# Exploring a minibinder against a ricin B lectin domain

The target is a ricin B lectin domain-containing protein from Streptomyces sp. IMTB 2501; the sequence shown may be just one domain of it.

Target sequence: MKVAGVGIATLGLTLGLSATQASAANPYHWYIKNAASGKCLEIPGGHDENGAPAQQWTCNGGDNQKWTGTQRTYGDGTVGWLYTNDESGKCLEVADWSGSAGAALRVWDCHAGDNQWWDDVSYSTGFAMINDNSRLAADMPGSSQADGTQAVQWYPKIEGQTSTANQRWIFESAN

The site combines strands, carrying Thr78, Asp119, Val121, Ser122, Tyr123, Ile130, Arg135 and Leu136, with loops that include Ser134, Tyr155, Pro156, Ile158 and Glu159. The binder, a 79-residue miniprotein, meets it mainly through its first two helices and the loop between them.

Starting binder: MSEEEYEELKKEVEEAIEEIEEISEGKKVSIKTLSGILYFYFKKKYKDDPEKMEMLIKVLEKLKEKHPEYAERMLKRLK

Here is the predicted structure of the unmutated complex.
């Protein structure tokens, strides 16, 4: 699911009207909401350190709840995503290149390693976010409704299972 | 293991492949990702049933003719 579109601010021309600052809004700018809880994926406010946990929290519009997507296109025409937290400037990743179910999601300096790339699979109720390194899915453990629950990677759920919503993510524009 | 159990598992795997292909139709999702989803789904489902896991390997060997892109990738993970 790609949002294509570039709005360019009309430039008055001169100088420092800073035409470059008025560049079009990035169409890959989102709140990432868990379908089971309705809550926003975030890094706790004020945390800009490597290893800060990616958790869910009641959506409040803060920059720590906004994610900027960087897309890459592979040779077979498929796409992958890097998600940068607006507040910290760091990338969403699975900790330590772990291949294990239960490993934590967090942010870390962006380094383009496969644990920071995500393949998103569209289901009727939202996207599954599949980590490129592990092939496991971003998961809100236990379908938690609580603020502060850290996201993990877990065995992917497919259509027909009784509860898939804790692994479905709804991308809403943050522009 | 019985022929009936083999055919039931084969049907289950074929249906899962068809379902994931329908969900991903027209969307640019890599076969690595789709096959990985199926692999982990069945691995979790049958992790405590070594006879079913052995049967899954036999089913996937058979399915290489019809669904090589899924079967080959899943077998690589199982072996």
């Amino acid at each position: 699911m790609k949002v294509a579109g570039v709005g360019i601010a009309t430039l008055g021309l001169t100088l420092g009207l800073s035409a470059t600052q008025a560049s079009a809004a990035n169409p890959y700018h989102w709140y990432i909401k868990n379908a089971a809880s309705g809550k926003c994926l975030e890094i706790p406010g004020g945390h800009d350190e490597n290893g800060a946990p990616a958790q869910q929290w009641t959506c409040n519009g803060g920059d720590n709840q906004k994610w900027t997507g960087t897309q890459r296109t592979y040779g077979d025409g498929t796409v992958g995503w890097l998600y940068t937290n607006d507040e910290s400037g760091k990338c969403l990743e699975v900790a330590d290149w772990s291949g294990s179910a239960g490993a934590a999601l967090r942010v870390w300096d962006c380094h383009a390693g496969d644990n920071q790339w995500w393949d998103d699979v569209s289901y009727s109720t939202g996207f599954a976010m599949i980590n490129d390194n592990s092939r496991l899915a971003a998961d809100m453990p236990g379908s938690s409704q609580a603020d502060g629950t850290q996201a993990v990677q877990w065995y992917p759920k497919i259509e027909g299972q009784t509860s898939t919503a804790n692994q479905r993510w709804i991308f809403e524009s943050a522009n | 293991m019985s022929e009936e159990e083999y055919e039931e598992l084969k049907k289950e795997v074929e249906e899962a492949i068809e379902e994931i292909e329908e969900i991903s139709e027209g969307k640019k999702v890599s076969i690595k990702t789709l096959s990985g989803i199926l692999y982990f789904y069945f691995k979790k489902k049958y992790k405590d049933d070594p006879e079913k896991m052995e049967m899954l390997i036999k089913v996937l060997e058979k399915l290489k003719e019809k669904h090589p892109e899924y079967a080959e990738r899943m077998l690589k993970r199982l072996k």

Every structure and every effect on binding described here is computed, not measured. Each mutant is built on the best design so far, called the template, and compared with it. Mutated positions always belong to the binder.

## E19R

Glu19, in the first helix, lies against the target's Glu159. What happens when arginine reverses its charge?

Result: The mutation is predicted to be neutral, and the template stays. Arg19 still touches Glu159 and hydrogen-bonds to its backbone, while the binder's Ile37 picks up the target's Ile158. These added contacts bring no clear gain.

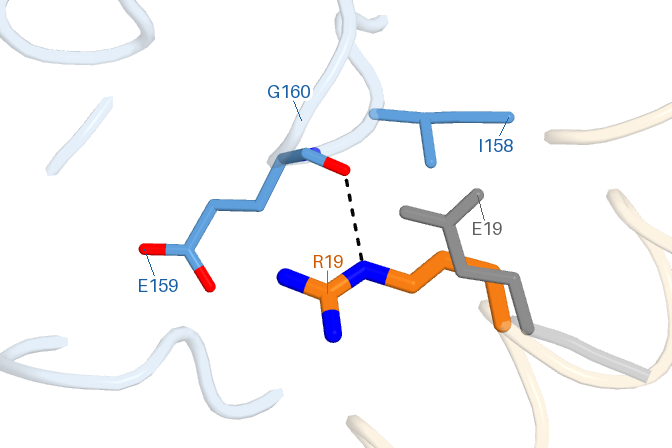
E19R near the target's Ile158, Glu159 and Gly160, with the old side chain gray, the new one orange and target residues blue. The close-ups each come from a single predicted structure, whose polar contacts are dashed; the description keeps to bonds found in a majority of the models.

## K27M

Lys27, in the connecting loop, rests on the target's Ser122. Can methionine, similarly long but uncharged, take its place?

Result: The mutant comes out behind in the prediction, with no reliable placement on the target. Lysine's charged tip may suit this polar spot better, though that is only an inference.

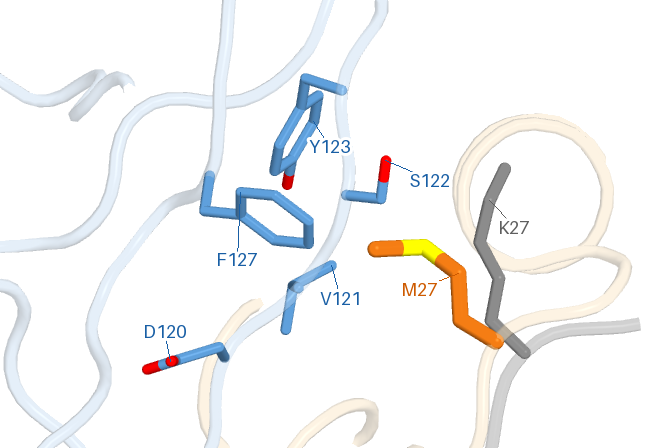
K27M, overlaid on the template's pose, near the target's Val121, Ser122 and Tyr123.

## Y41A

Tyr41, in the second helix, contacts the target's Ile158 and Gln161. What does trimming it to alanine do?

Result: The change is predicted to be deleterious, and the complex becomes uncertain. A methyl group probably cannot cover Ile158 as the aromatic ring does.

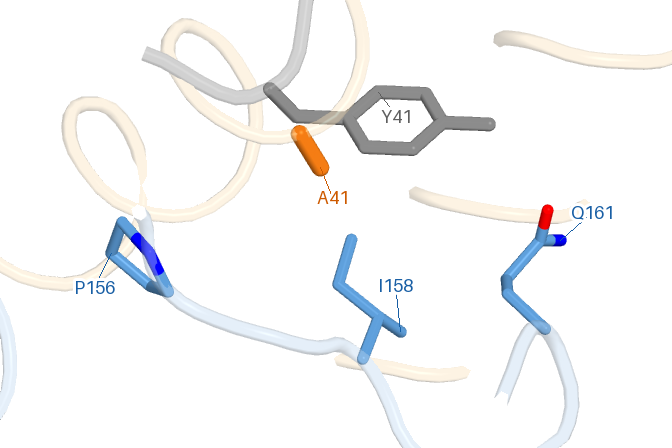
Y41A beside the target's Pro156, Ile158 and Gln161.

## K27F+V29I

In the binder's loop, Lys27 touches the target's Ser122 and Val29 touches its Val121. How does a bulkier, more hydrophobic pair fare?

Result: The pair comes out behind in the prediction and yields no dependable pose. Losing the lysine may be enough to explain this, but the effect of Ile29 cannot be separated out.

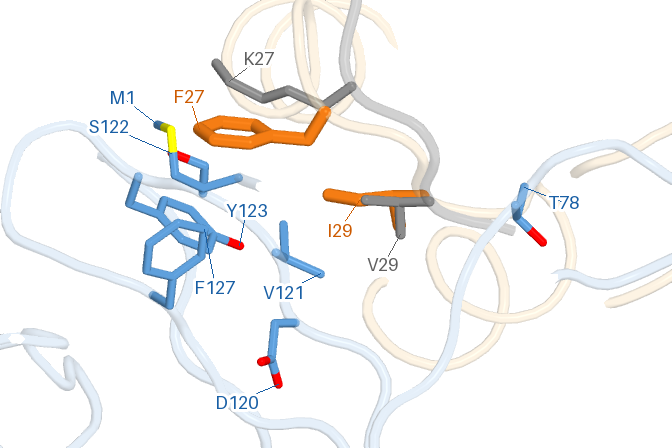
K27F+V29I, overlaid on the template's pose, near the target's Thr78, Val121, Ser122 and Tyr123.

## K28R

Lys28 lies against the target's Thr78 and forms a backbone-to-backbone hydrogen bond with its Val79. Does arginine make a difference?

Result: The swap is predicted to be neutral, so it is not kept. Arg28 makes the same contacts, as one might expect when the charge is conserved and the hydrogen bond needs no side chain.

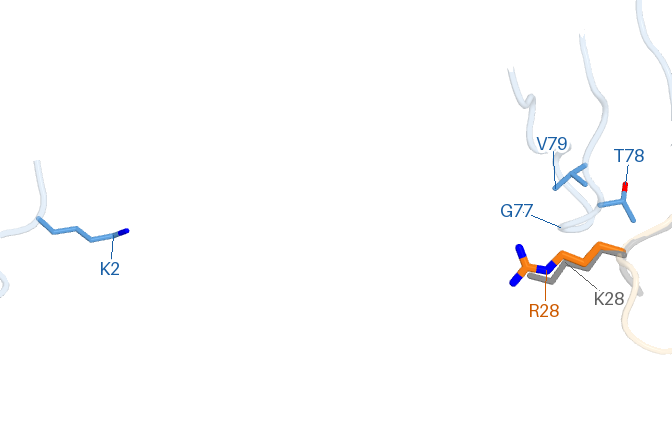
K28R beside the target's Gly77, Thr78 and Val79.

## S30Y

Ser30, a small loop residue, also sits against the target's Thr78. What if it becomes tyrosine?

Result: Tyrosine is predicted to be deleterious, leaving the binder's position in doubt. The ring may be too large for this spot just before the second helix.

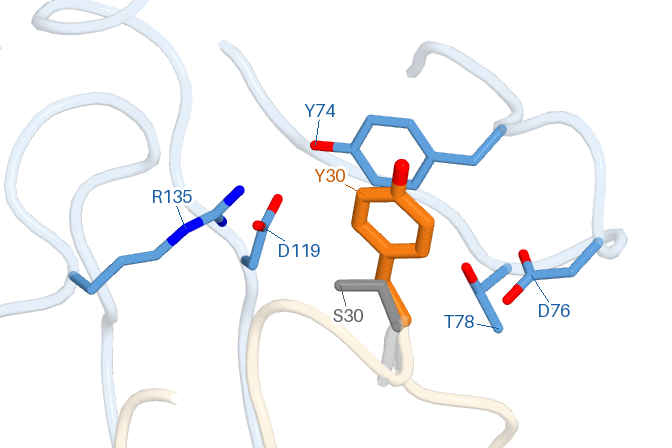
S30Y among the target's Tyr74, Asp76, Thr78 and Asp119.

## K32L

Lys32, in the second helix, touches the target's Arg135, putting two positive charges close together. How does neutral leucine compare?

Result: The mutant comes out behind in the prediction, without a trustworthy pose. Removing a like charge is not enough here, and the starting contacts do not explain why.

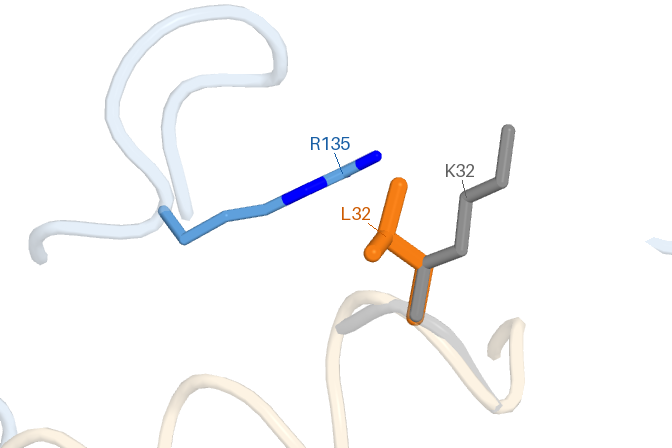
K32L, overlaid on the template's pose, next to the target's Arg135.

## K27L

Leucine offers a shorter, branched alternative to Lys27. How does it do against the target's Ser122?

Result: It is predicted to be deleterious, again with no settled pose. Every mutant with a hydrophobic residue here falls behind, suggesting that the position prefers a polar or charged side chain.

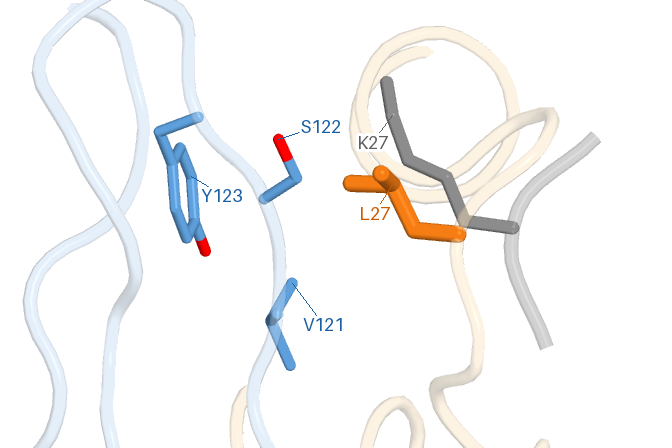
K27L, overlaid on the template's pose, near the target's Val121, Ser122 and Tyr123.

## S30E

Glutamate would give position 30 more reach and a negative charge. What follows when it replaces the serine touching the target's Thr78?

Result: In the prediction this mutant comes out behind, and its placement is unreliable. Extra size may be the trouble, perhaps compounded by repulsion from the target's nearby Asp76 and Asp119.

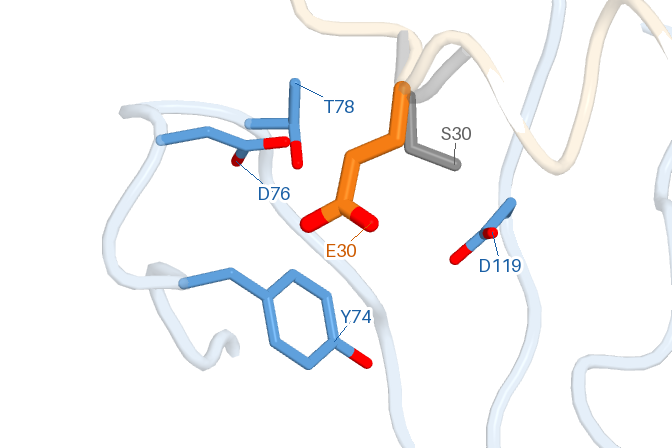
S30E, overlaid on the template's pose, near the target's Asp76, Thr78 and Asp119.

## I37M

Ile37, in the second helix, contacts the target's Ile130 and Pro156. What does unbranched methionine do there?

Result: The mutation is predicted to be strongly beneficial, and this mutant becomes the template. Met37 keeps both contacts and also reaches Val121 and Ile158, while the binder's Tyr41 gains a hydrogen bond to the target's Glu159. The longer, flexible side chain probably fills this hydrophobic patch more completely.

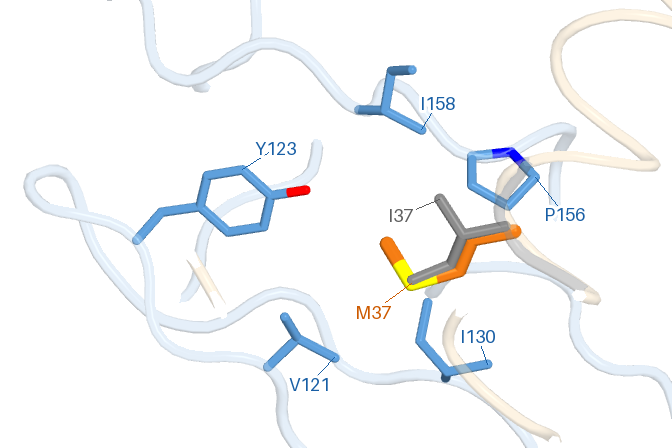
I37M among the target's Val121, Ile130, Pro156 and Ile158.

## F40Q+K43L

Phe40 lies across the target's Arg135, Leu136, Tyr155 and Pro156, while Lys43, a helical turn away, makes no lasting contact. What comes of making the first polar and the second hydrophobic?

Result: The pair comes out ahead in the prediction, and both mutations join the template. Gln40 gives up Tyr155, keeps the other contacts and hydrogen-bonds to the backbone of the target's Ser134. Leu43 has no consistent partner.

Elsewhere, the binder's Ser30 gains a hydrogen bond to the target's Asp76, and Lys32 a salt bridge to its Asp132. Lys28 loses its backbone bond, and Met37 its contact with Ile158. Glutamine's new hydrogen bond is a plausible source of the gain, but neither mutation is tested alone.

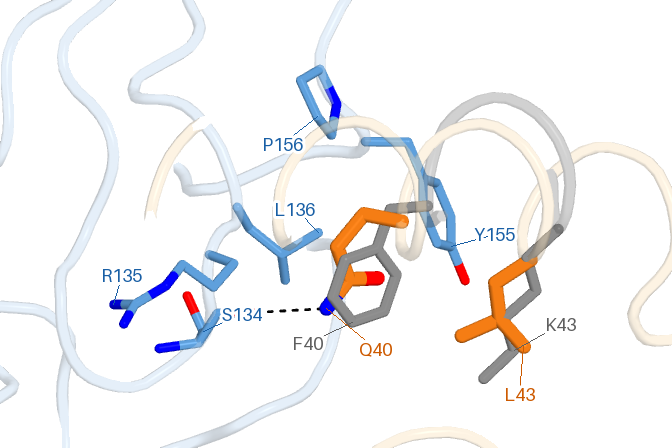
F40Q+K43L near the target's Ser134, Arg135, Leu136, Tyr155 and Pro156.

## M37I

Met37 now touches the target's Val121, Ile130 and Pro156. With its helix altered, does it matter if isoleucine returns?

Result: The reversal is predicted to be deleterious, so methionine stays. Ile37 misses Val121, as does the binder's Leu34. The target's Glu159 also loses its hydrogen bond from Tyr41 and its contact with Glu19. Methionine's reach appears to matter in both backgrounds.

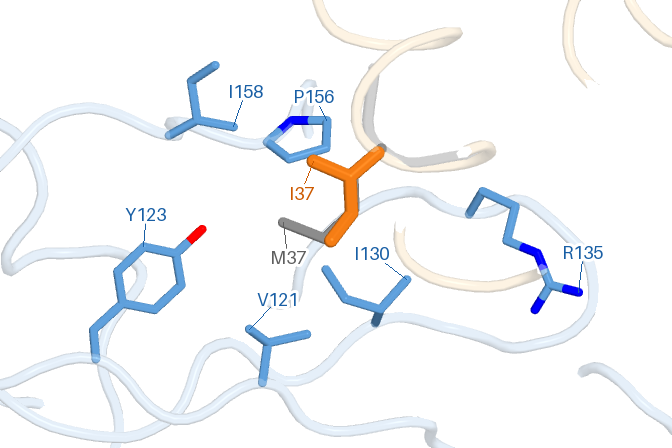
M37I among the target's Val121, Ile130, Pro156 and Ile158.

## K44G

Lys44, late in the second helix, leans on the target's Tyr155. What happens when glycine removes the side chain altogether?

Result: The mutant comes out ahead in the prediction and becomes the template. Gly44 only grazes Tyr155. The binder's Lys32 loses its salt bridge to Asp132 and its packing against Arg135, and Leu34 leaves Val121. These losses do not explain the gain, although the binder's Leu43 and Lys47 now lie against Tyr155, so glycine may make room for its neighbors.

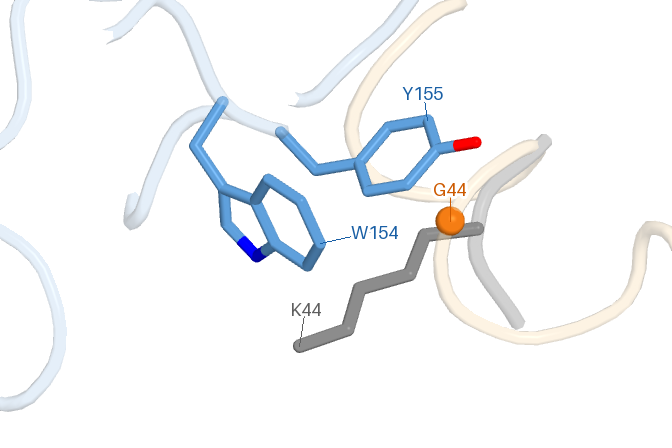
K44G beside the target's Trp154 and Tyr155.

## E19K+K32S

Glu19 contacts the target's Glu159, and Lys32 just brushes its Arg135, so both face like charges. How does the binder fare with lysine at 19 and serine at 32?

Result: The combination is predicted to be strongly deleterious and is dropped. Lys19 makes only glancing contact with Ile158 and Glu159, while Ser32 hydrogen-bonds to Arg135. The earlier single mutants, neutral for Arg19 and unfavorable for Leu32, hint that losing Lys32 is costly, but this pair cannot settle the matter.

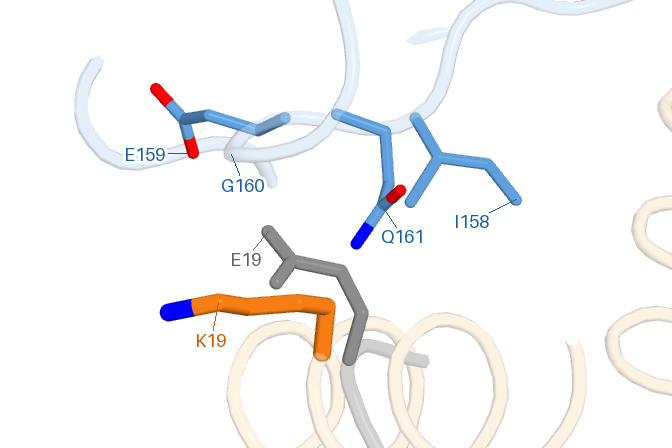
The E19K mutation of this pair, near the target's Ile158, Glu159 and Gln161.

## S30K

Ser30 still rests on the target's Thr78, with acidic residues nearby. What does a positively charged lysine do here?

Result: This mutant comes out behind in the prediction, and the template is unchanged. Lys30 touches Tyr74 and Thr78 and forms salt bridges with Asp119 and Asp132, but also approaches the positive Arg135. The binder's Lys28 and Lys32 gain contacts too, yet more contacts do not make a better design. Since aromatic, acidic and basic replacements all lose, serine's small size may be what counts.

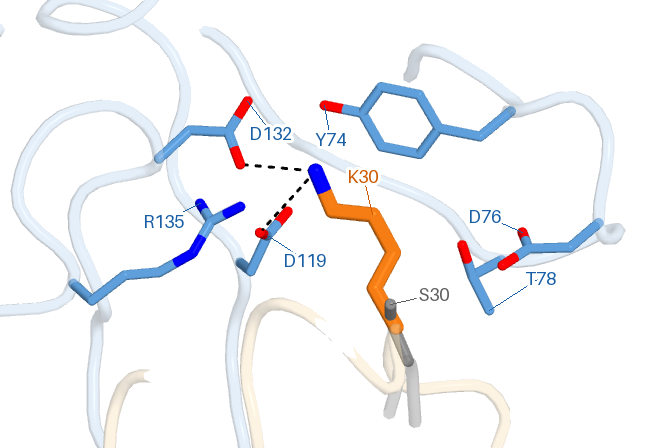
S30K among the target's Tyr74, Thr78, Asp119, Asp132 and Arg135.

## The final design

The best design carries I37M+F40Q+K43L+K44G. It comes out far ahead of the starting binder in the prediction, with a confidently modelled interface.

Final binder: MSEEEYEELKKEVEEAIEEIEEISEGKKVSIKTLSGMLYQYFLGKYKDDPEKMEMLIKVLEKLKEKHPEYAERMLKRLK

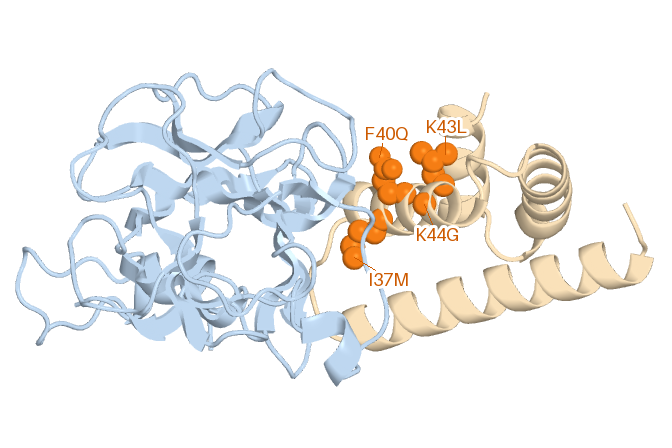
The final complex, with the target pale blue, the binder pale orange and the mutated positions as orange spheres.

## What this target wants from a binder

The predictions favor an interface carried by the binder's second helix. The clearest preference is for a long, flexible hydrophobic side chain at 37, where methionine spans the target's Val121, Ile130 and Pro156. Position 41 suits tyrosine, which covers Ile158 and hydrogen-bonds to Glu159. Thr33, never varied, hydrogen-bonds to the target's Asp119.

Farther along, the predictions favor Gln40, bonded to the target's Ser134 backbone, together with Leu43, and glycine over lysine at 44 beside the target's Tyr155. In the loop, they favor lysine at 27 and a small serine at 30, while arginine is tolerated at 19 and 28.

They argue against hydrophobic residues at 27, larger ones at 30 and alanine at 41. They also counsel against replacing Lys32 merely because it sits near a like charge.